Designing a minibinder for a bacterial putative pre-16S rRNA nuclease

The target is a putative pre-16S rRNA nuclease from bacteria, possibly one domain of it: MRILGMDYGRRRLGFAVSDETALIARPLPTYRRSHAPATDLAHVARLTRSLDIHAVVIGLPLHMNGSKGEMAQEVEAFAARLKSEISVPIHFWDERLSSHEAERVLLEGDVKRKDRKLLRDGLAATLILQGYLDHQRQQATPCEPPPADD

The starting design is an 85-residue minibinder: QPEEDEEEEEREEEEYQDKLEFYIMRLIFRREIRKFLREYRNGGGGGGKSGLKVPIPEFIRAFRYFLKIFLEILERRLRLRREAQ

In silico complex, binder last:
Amino acid sequence: MRILGMDYGRRRLGFAVSDETALIARPLPTYRRSHAPATDLAHVARLTRSLDIHAVVIGLPLHMNGSKGEMAQEVEAFAARLKSEISVPIHFWDERLSSHEAERVLLEGDVKRKDRKLLRDGLAATLILQGYLDHQRQQATPCEPPPADD
Amino acid sequence: QPEEDEEEEEREEEEYQDKLEFYIMRLIFRREIRKFLREYRNGGGGGGKSGLKVPIPEFIRAFRYFLKIFLEILERRLRLRREAQ
């Protein structure tokens, strides 16, 4: 059960993918967006098929007070269009903390300033996906498991 | 000449992606090690009743996955260096 993580941007899409047991996220190459939104959606759909993806997790850039800004609305609109292009569920994940961690990691590395923005998207997507995976694992380890649907 | 420039740019991009992946995987690996050690310490370290709650099978799977990724990156970098010489 592989899960795809995505960090939405206006110019770039960051990606990460989990292992087959949905434990660990690894980065995928960043995608430079085209001028045609349909091309961007097709790229994501190809990733979901080629990697045998069972779910997509998209970072939702909320304001610190939890409200949705213009970027969060763009993410939701993109996800709505993507939903018609793929056969797997799409989940959102709150990314308010992950962008600070991504920036810190890049500053600790020897990455050139001009490339940090591109590399940050891959790290952000990995942290988004890893946060989702950790949360799902915590929910799956309970005193009371969720009731079966049958 | 333009074809040669395109190949050099592609090689540089692949090296960048490998470097980024290596740094990111080191960060994620470190986080997983901390989680494992926290679970081990909460498991009582001394093996009391339910004190041994370390999720060893999950940690072993994660560790194998990290090794696979690091070896894939290393193999790719060694291949690219041979082709550049």

The site on the target combines a mostly nonpolar helical surface (V105, L119, G122, L123, T126) with a loop and strand running from L23 to P27. Its charged residues include R26, E101, D134 and R137. The binder's first helix lies across both parts, while its second mainly meets the loop and strand. Below, target residues are labelled as such, and all others belong to the binder. Every structure and binding outcome here is computed, and only experiments could confirm them.

1. Q: Does the E32F variant bind the target more tightly than the starting design? A: Yes, it is predicted to, and it becomes the working design. Both side chains touch target I24 from the first helix, but glutamate also puts a negative charge near target D134. Phenylalanine probably helps by removing that repulsion. Elsewhere, E58 gains a salt bridge to target R137.

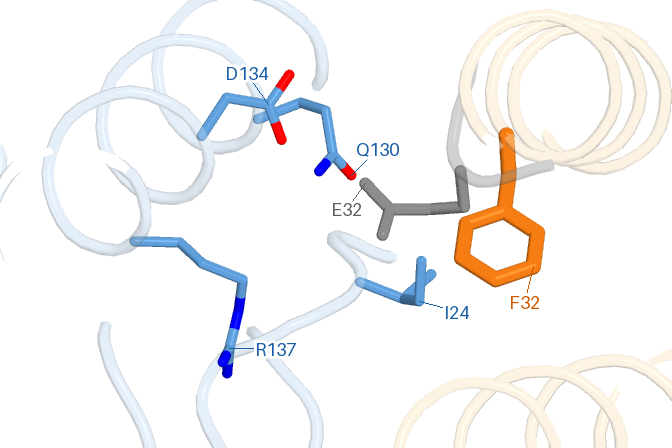
E32F, with the old side chain in gray, the new one in orange, and target I24, Q130, D134 and R137 in blue. The close-ups each come from a single predicted structure, whose polar contacts are dashed; the discussion ignores those that don't recur across predictions.

2. Q: Suppose Q17M+K35E is introduced. What happens to binding? A: It probably weakens, so the pair is dropped. On the first helix, position 17 loses a faint contact with target P29, and position 35 loses its salt bridge to target D134. The charge reversal is the likelier cause, though it is not tested alone.

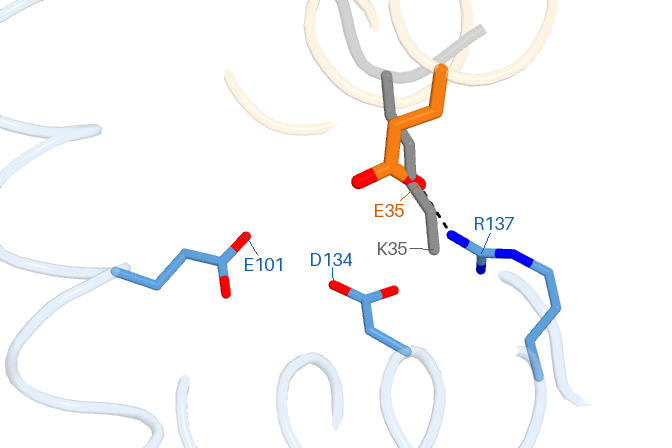
K35E near target E101, D134 and R137.

3. Q: Is binding up, down or flat after I28M+V54R? A: Up, in the model, and both mutations are kept. In the first helix, I28 touches target T126, whereas the longer, flexible methionine also reaches target L127 and Q130. Loop position 54 only grazes target R137 before and after, so fuller packing at 28 is the more plausible explanation. R61 also settles against target L23.

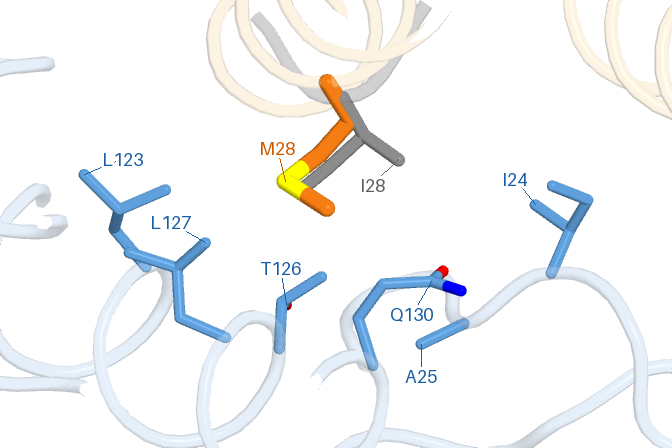
I28M among target L123, T126, L127 and Q130.

4. Q: Should K53R be avoided? A: Not necessarily; it is predicted to be neutral, and the working design stays as it is. Neither positive side chain makes a lasting target contact from this loop position. L20 slips off target L118 at no apparent cost.

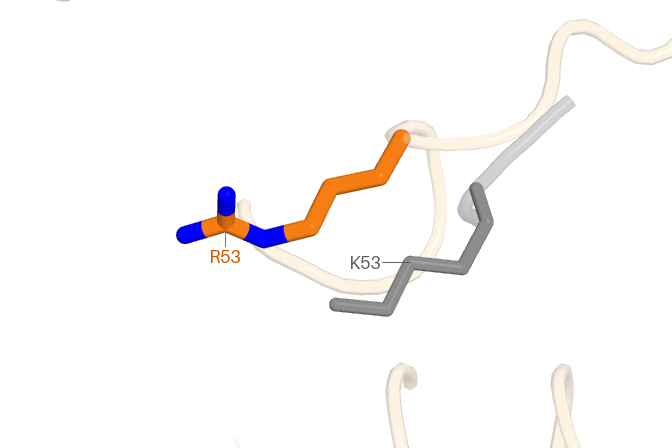
K53R, with no target residue near enough to draw.

5. Q: Is M28K+R54Q a good or bad idea for binding? A: Bad; predicted binding drops sharply, and the pair is discarded. K28 still touches target T126 and hydrogen-bonds to target Q130, but leaves target L127, while Q54 loses a marginal contact with target R137. The binder shifts, taking its I24 off target L119 and T126. A charge in this largely nonpolar patch is probably costly, even with a new salt bridge from R31 to target E108.

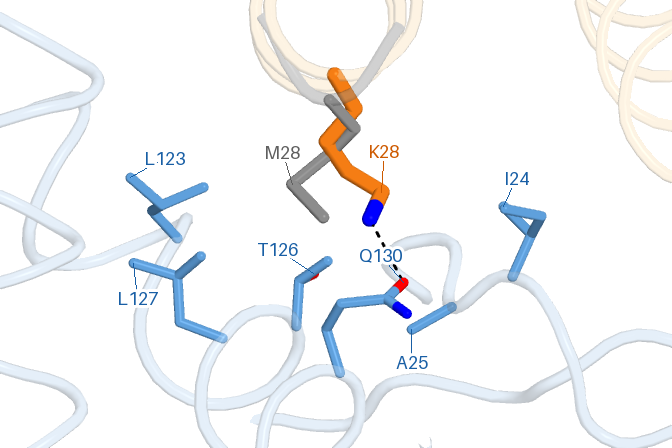
M28K among target L123, T126, L127 and Q130.

6. Q: Would E58Q+Y65E disrupt binding? A: Yes, modelled binding weakens, so neither second-helix mutation stays. Q58 trades the salt bridge to target R137 for a hydrogen bond to the backbone of target T21. Y65 rests against target D19; glutamate there pairs with target R2 but brings negative charge close to target D19 and E20. The binder shifts, and E21 loses its bridge to target R26. Repulsion and lost pairings may outweigh the new contacts.

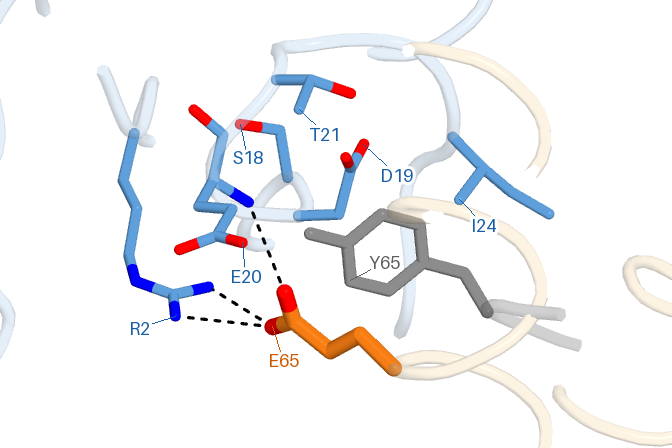
Y65E beside target R2, D19, E20 and T21.

7. Q: Does the R54K+R77I variant bind more tightly than the working design? A: No, computed binding is essentially unchanged, and the pair is not kept. Position 54 exchanges a glancing contact with target R137 for one with target E144. Position 77, on the second helix, has no stable target partner either way.

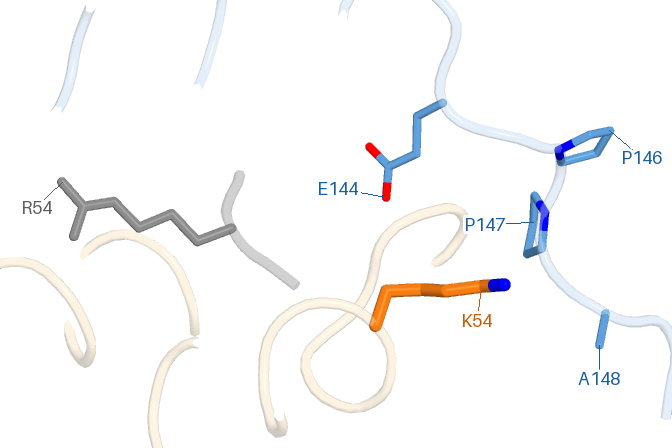
R54K near target E144, P146 and P147, with the old binder overlaid on the new pose.

8. Q: Suppose R54K+Y65F goes in. How does binding respond? A: Little change is expected, and the working design stands. K54 loses the faint touch on target R137. F65 keeps target D19 and adds target L23 and I24, although R61 leaves target L23 and L20 leaves target L118. The tyrosine hydroxyl seems dispensable when the ring remains.

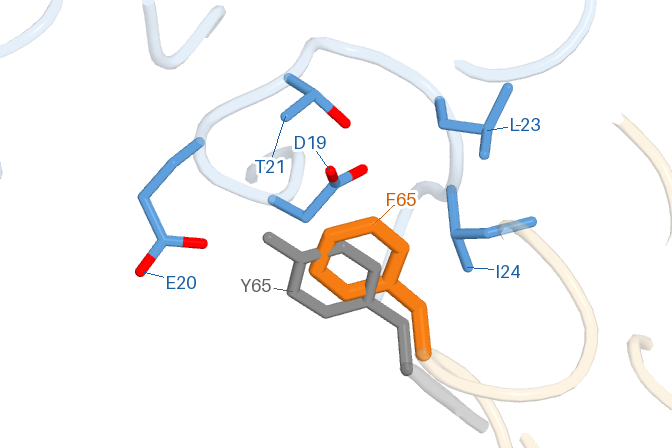
Y65F beside target D19, L23 and I24.

9. Q: After R31N+K35Y, is binding up, down or flat? A: Far down, by prediction, and both are rejected. In the working design, R31 forms salt bridges with target E101 and D134, and K35 with target D134. The variant cannot be placed reliably, so its contacts are unknown. Removing both positive charges opposite this acidic patch is a plausible cause.

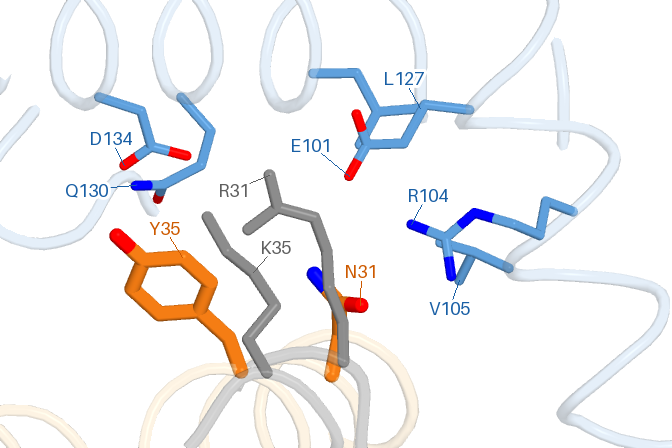
R31N+K35Y with target E101, Q130 and D134.

10. Q: Is G51R a mutation to avoid? A: Not necessarily; the model finds it neutral, and it is not carried forward. Neither glycine nor arginine engages the target steadily from this loop. R31 picks up target L127 without evident benefit.

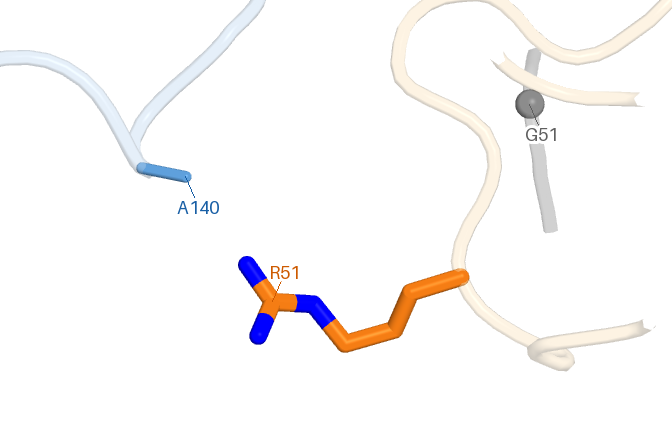
G51R near target A140, with the old binder overlaid on the new pose.

11. Q: What about E21Q+F66W, good idea or bad? A: Bad; predicted affinity falls, and the pair is left behind. Q21, on the first helix, still touches target P27 but lacks the charge for a salt bridge to target R26. On the second helix, W66 contacts target I24 as F66 does. The lost bridge is the visible suspect, although the bulkier ring could contribute.

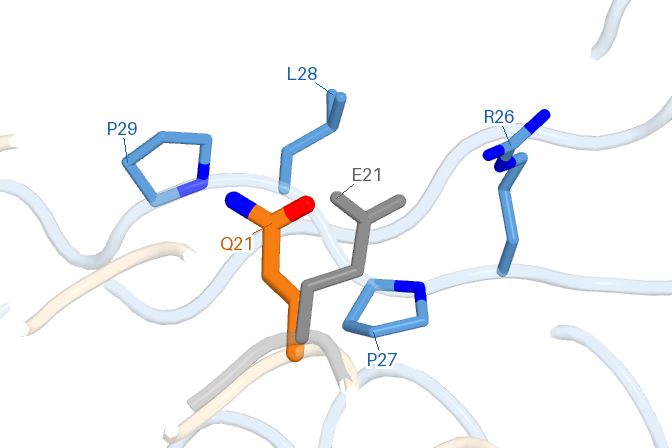
E21Q beside target R26, P27 and P29.

12. Q: Would L20A+I24M disrupt binding? A: Yes, it is computed to weaken, so neither is adopted. L20 lies against target L118 and L119, whereas the small alanine only skims target L119. M24 keeps most of isoleucine's partners but loses target T126. Both mutations thin the first helix's packing, which probably explains the decline.

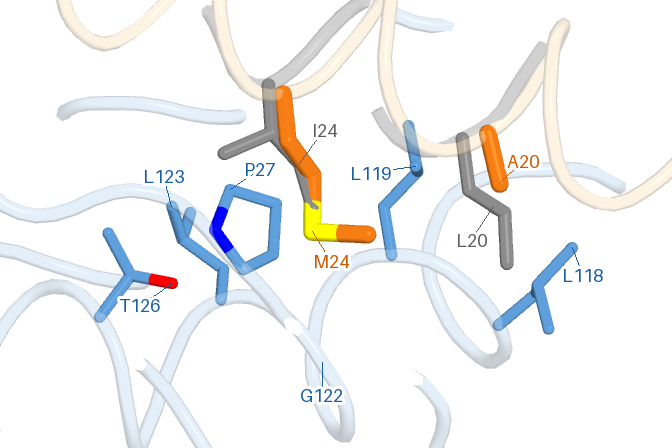
L20A+I24M against target P27, L118, L119, L123 and T126.

13. Q: Does Q17E+Y23H give tighter binding than the working design? A: No, predicted binding is about the same, and neither is retained. E17 loses a slight contact with target P29. H23, also on the first helix, keeps target L119 but gives up target V111 and a hydrogen bond to the backbone of target G109. New contacts from R30 to target E108 and R31 to target L127 may compensate.

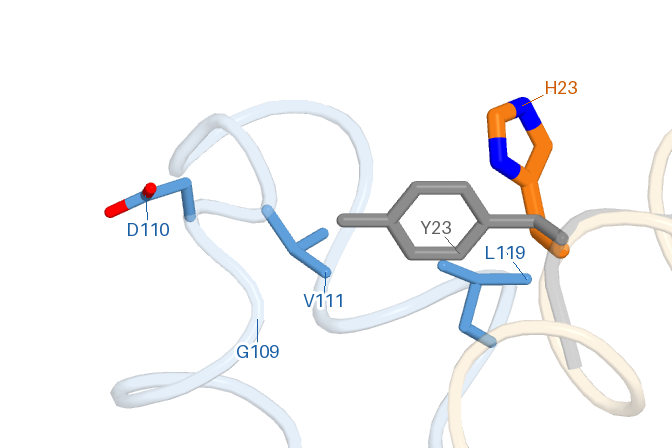
Y23H near target G109, V111 and L119.

14. Q: Suppose the binder carries Y16R+L20I. What happens to binding? A: It likely improves, and both first-helix mutations join the working design. R16 only brushes target L118, which tyrosine lies against, and I20 meets target L118 and L119 just as leucine does. R31 gains target L127, but that also occurs in trials with no improvement. The contacts do not explain this gain.

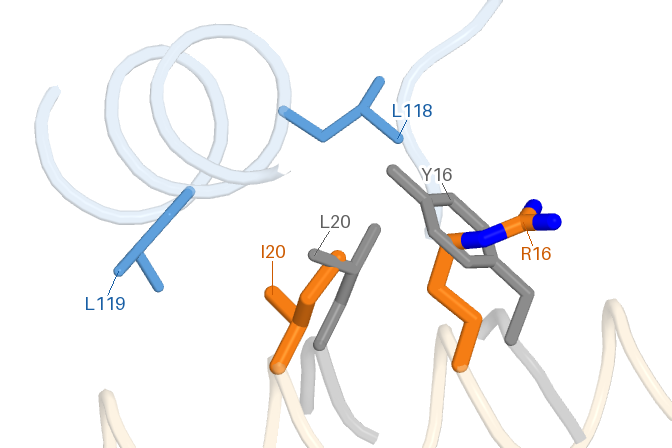
Y16R+L20I beside target L118 and L119.

15. Q: Up, down or flat: where does F66I+I69L take binding? A: Steeply down in the prediction, so the pair is dropped. On the second helix, position 66 still touches target I24 and position 69 still touches target R26, while R16 closes in on target L118. These contacts leave the loss unexplained, though side-chain shape may matter.

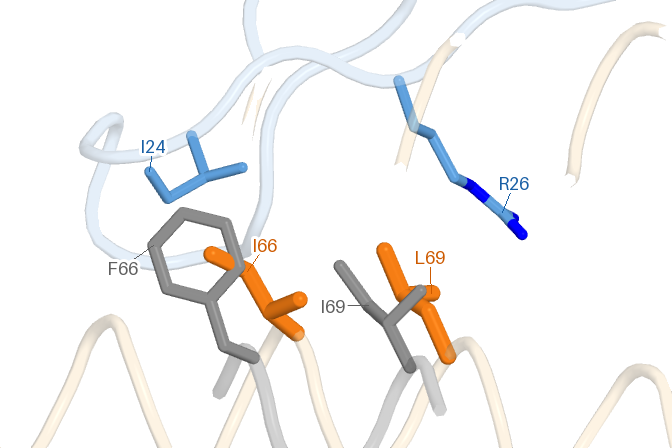
F66I+I69L against target I24 and R26.

16. Q: Should S50R+L52Y be avoided? A: Not necessarily; its computed effect is neutral, and the working design is unchanged. Neither loop position holds the target beforehand. R50 stays free, while Y52 lies along target C143, E144, P145 and P146. That stretch near the target's end may be too mobile to reward contact.

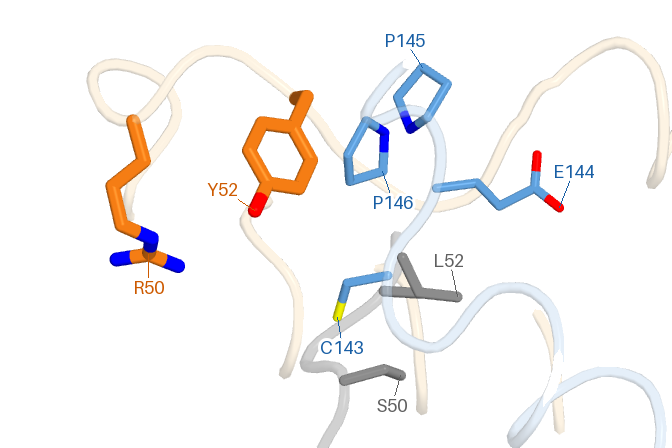
S50R+L52Y near target C143 through P146, with the old binder overlaid on the new pose.

17. Q: Is I24H+Y65F a good or bad idea? A: Bad; modelled binding falls a long way, and the pair is rejected. No reliable bound arrangement emerges. Beforehand, binder I24 nestles among target P27, L119, G122, L123 and T126, and Y65 touches target D19. Since Y65F is tolerated in trial 8, polar histidine in that mostly nonpolar pocket is the likelier cause.

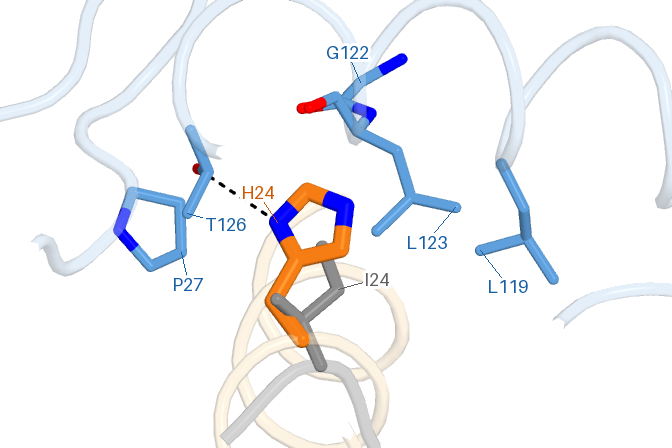
I24H with target P27, L119, G122, L123 and T126.

The best design comes from trial 14 and carries Y16R+L20I+I28M+E32F+V54R. It has a confidently modelled interface and is predicted to bind far better than the start: QPEEDEEEEEREEEERQDKIEFYIMRLMFRRFIRKFLREYRNGGGGGGKSGLKRPIPEFIRAFRYFLKIFLEILERRLRLRREAQ

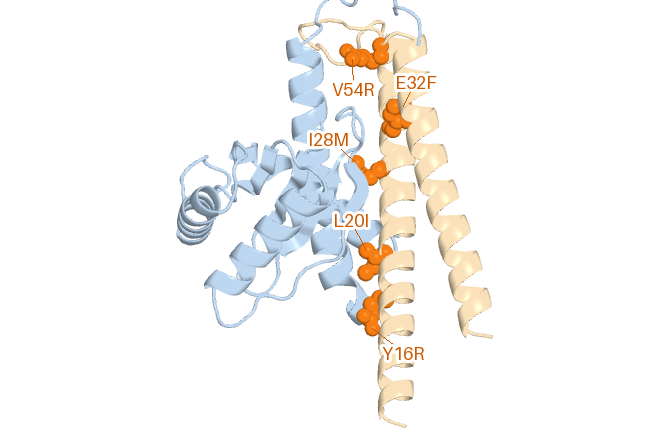
The final complex, with the target in pale blue, the binder in pale orange, and side chains that differ from the start as orange spheres.

The predictions favor a nonpolar core on the binder's first helix: I20 against target L118 and L119, I24 in the pocket around target G122 and L123, and M28 reaching target L127. Around it they favor complementary charges, with E21 facing target R26, R31 and K35 facing target E101 and D134, and E58 facing target R137. Position 32 does better with phenylalanine than with an acid near target D134. On the second helix, they support an aromatic ring at 65 and keeping F66 with I69.

Because most mutations come in pairs, the individual warnings are inferences. The predictions argue against a polar residue at 24, a charge at 28, a small side chain at 20, an acid at 65, and breaking the salt bridges. Mutations at loop positions 50 to 53 make little predicted difference, even when they add contacts.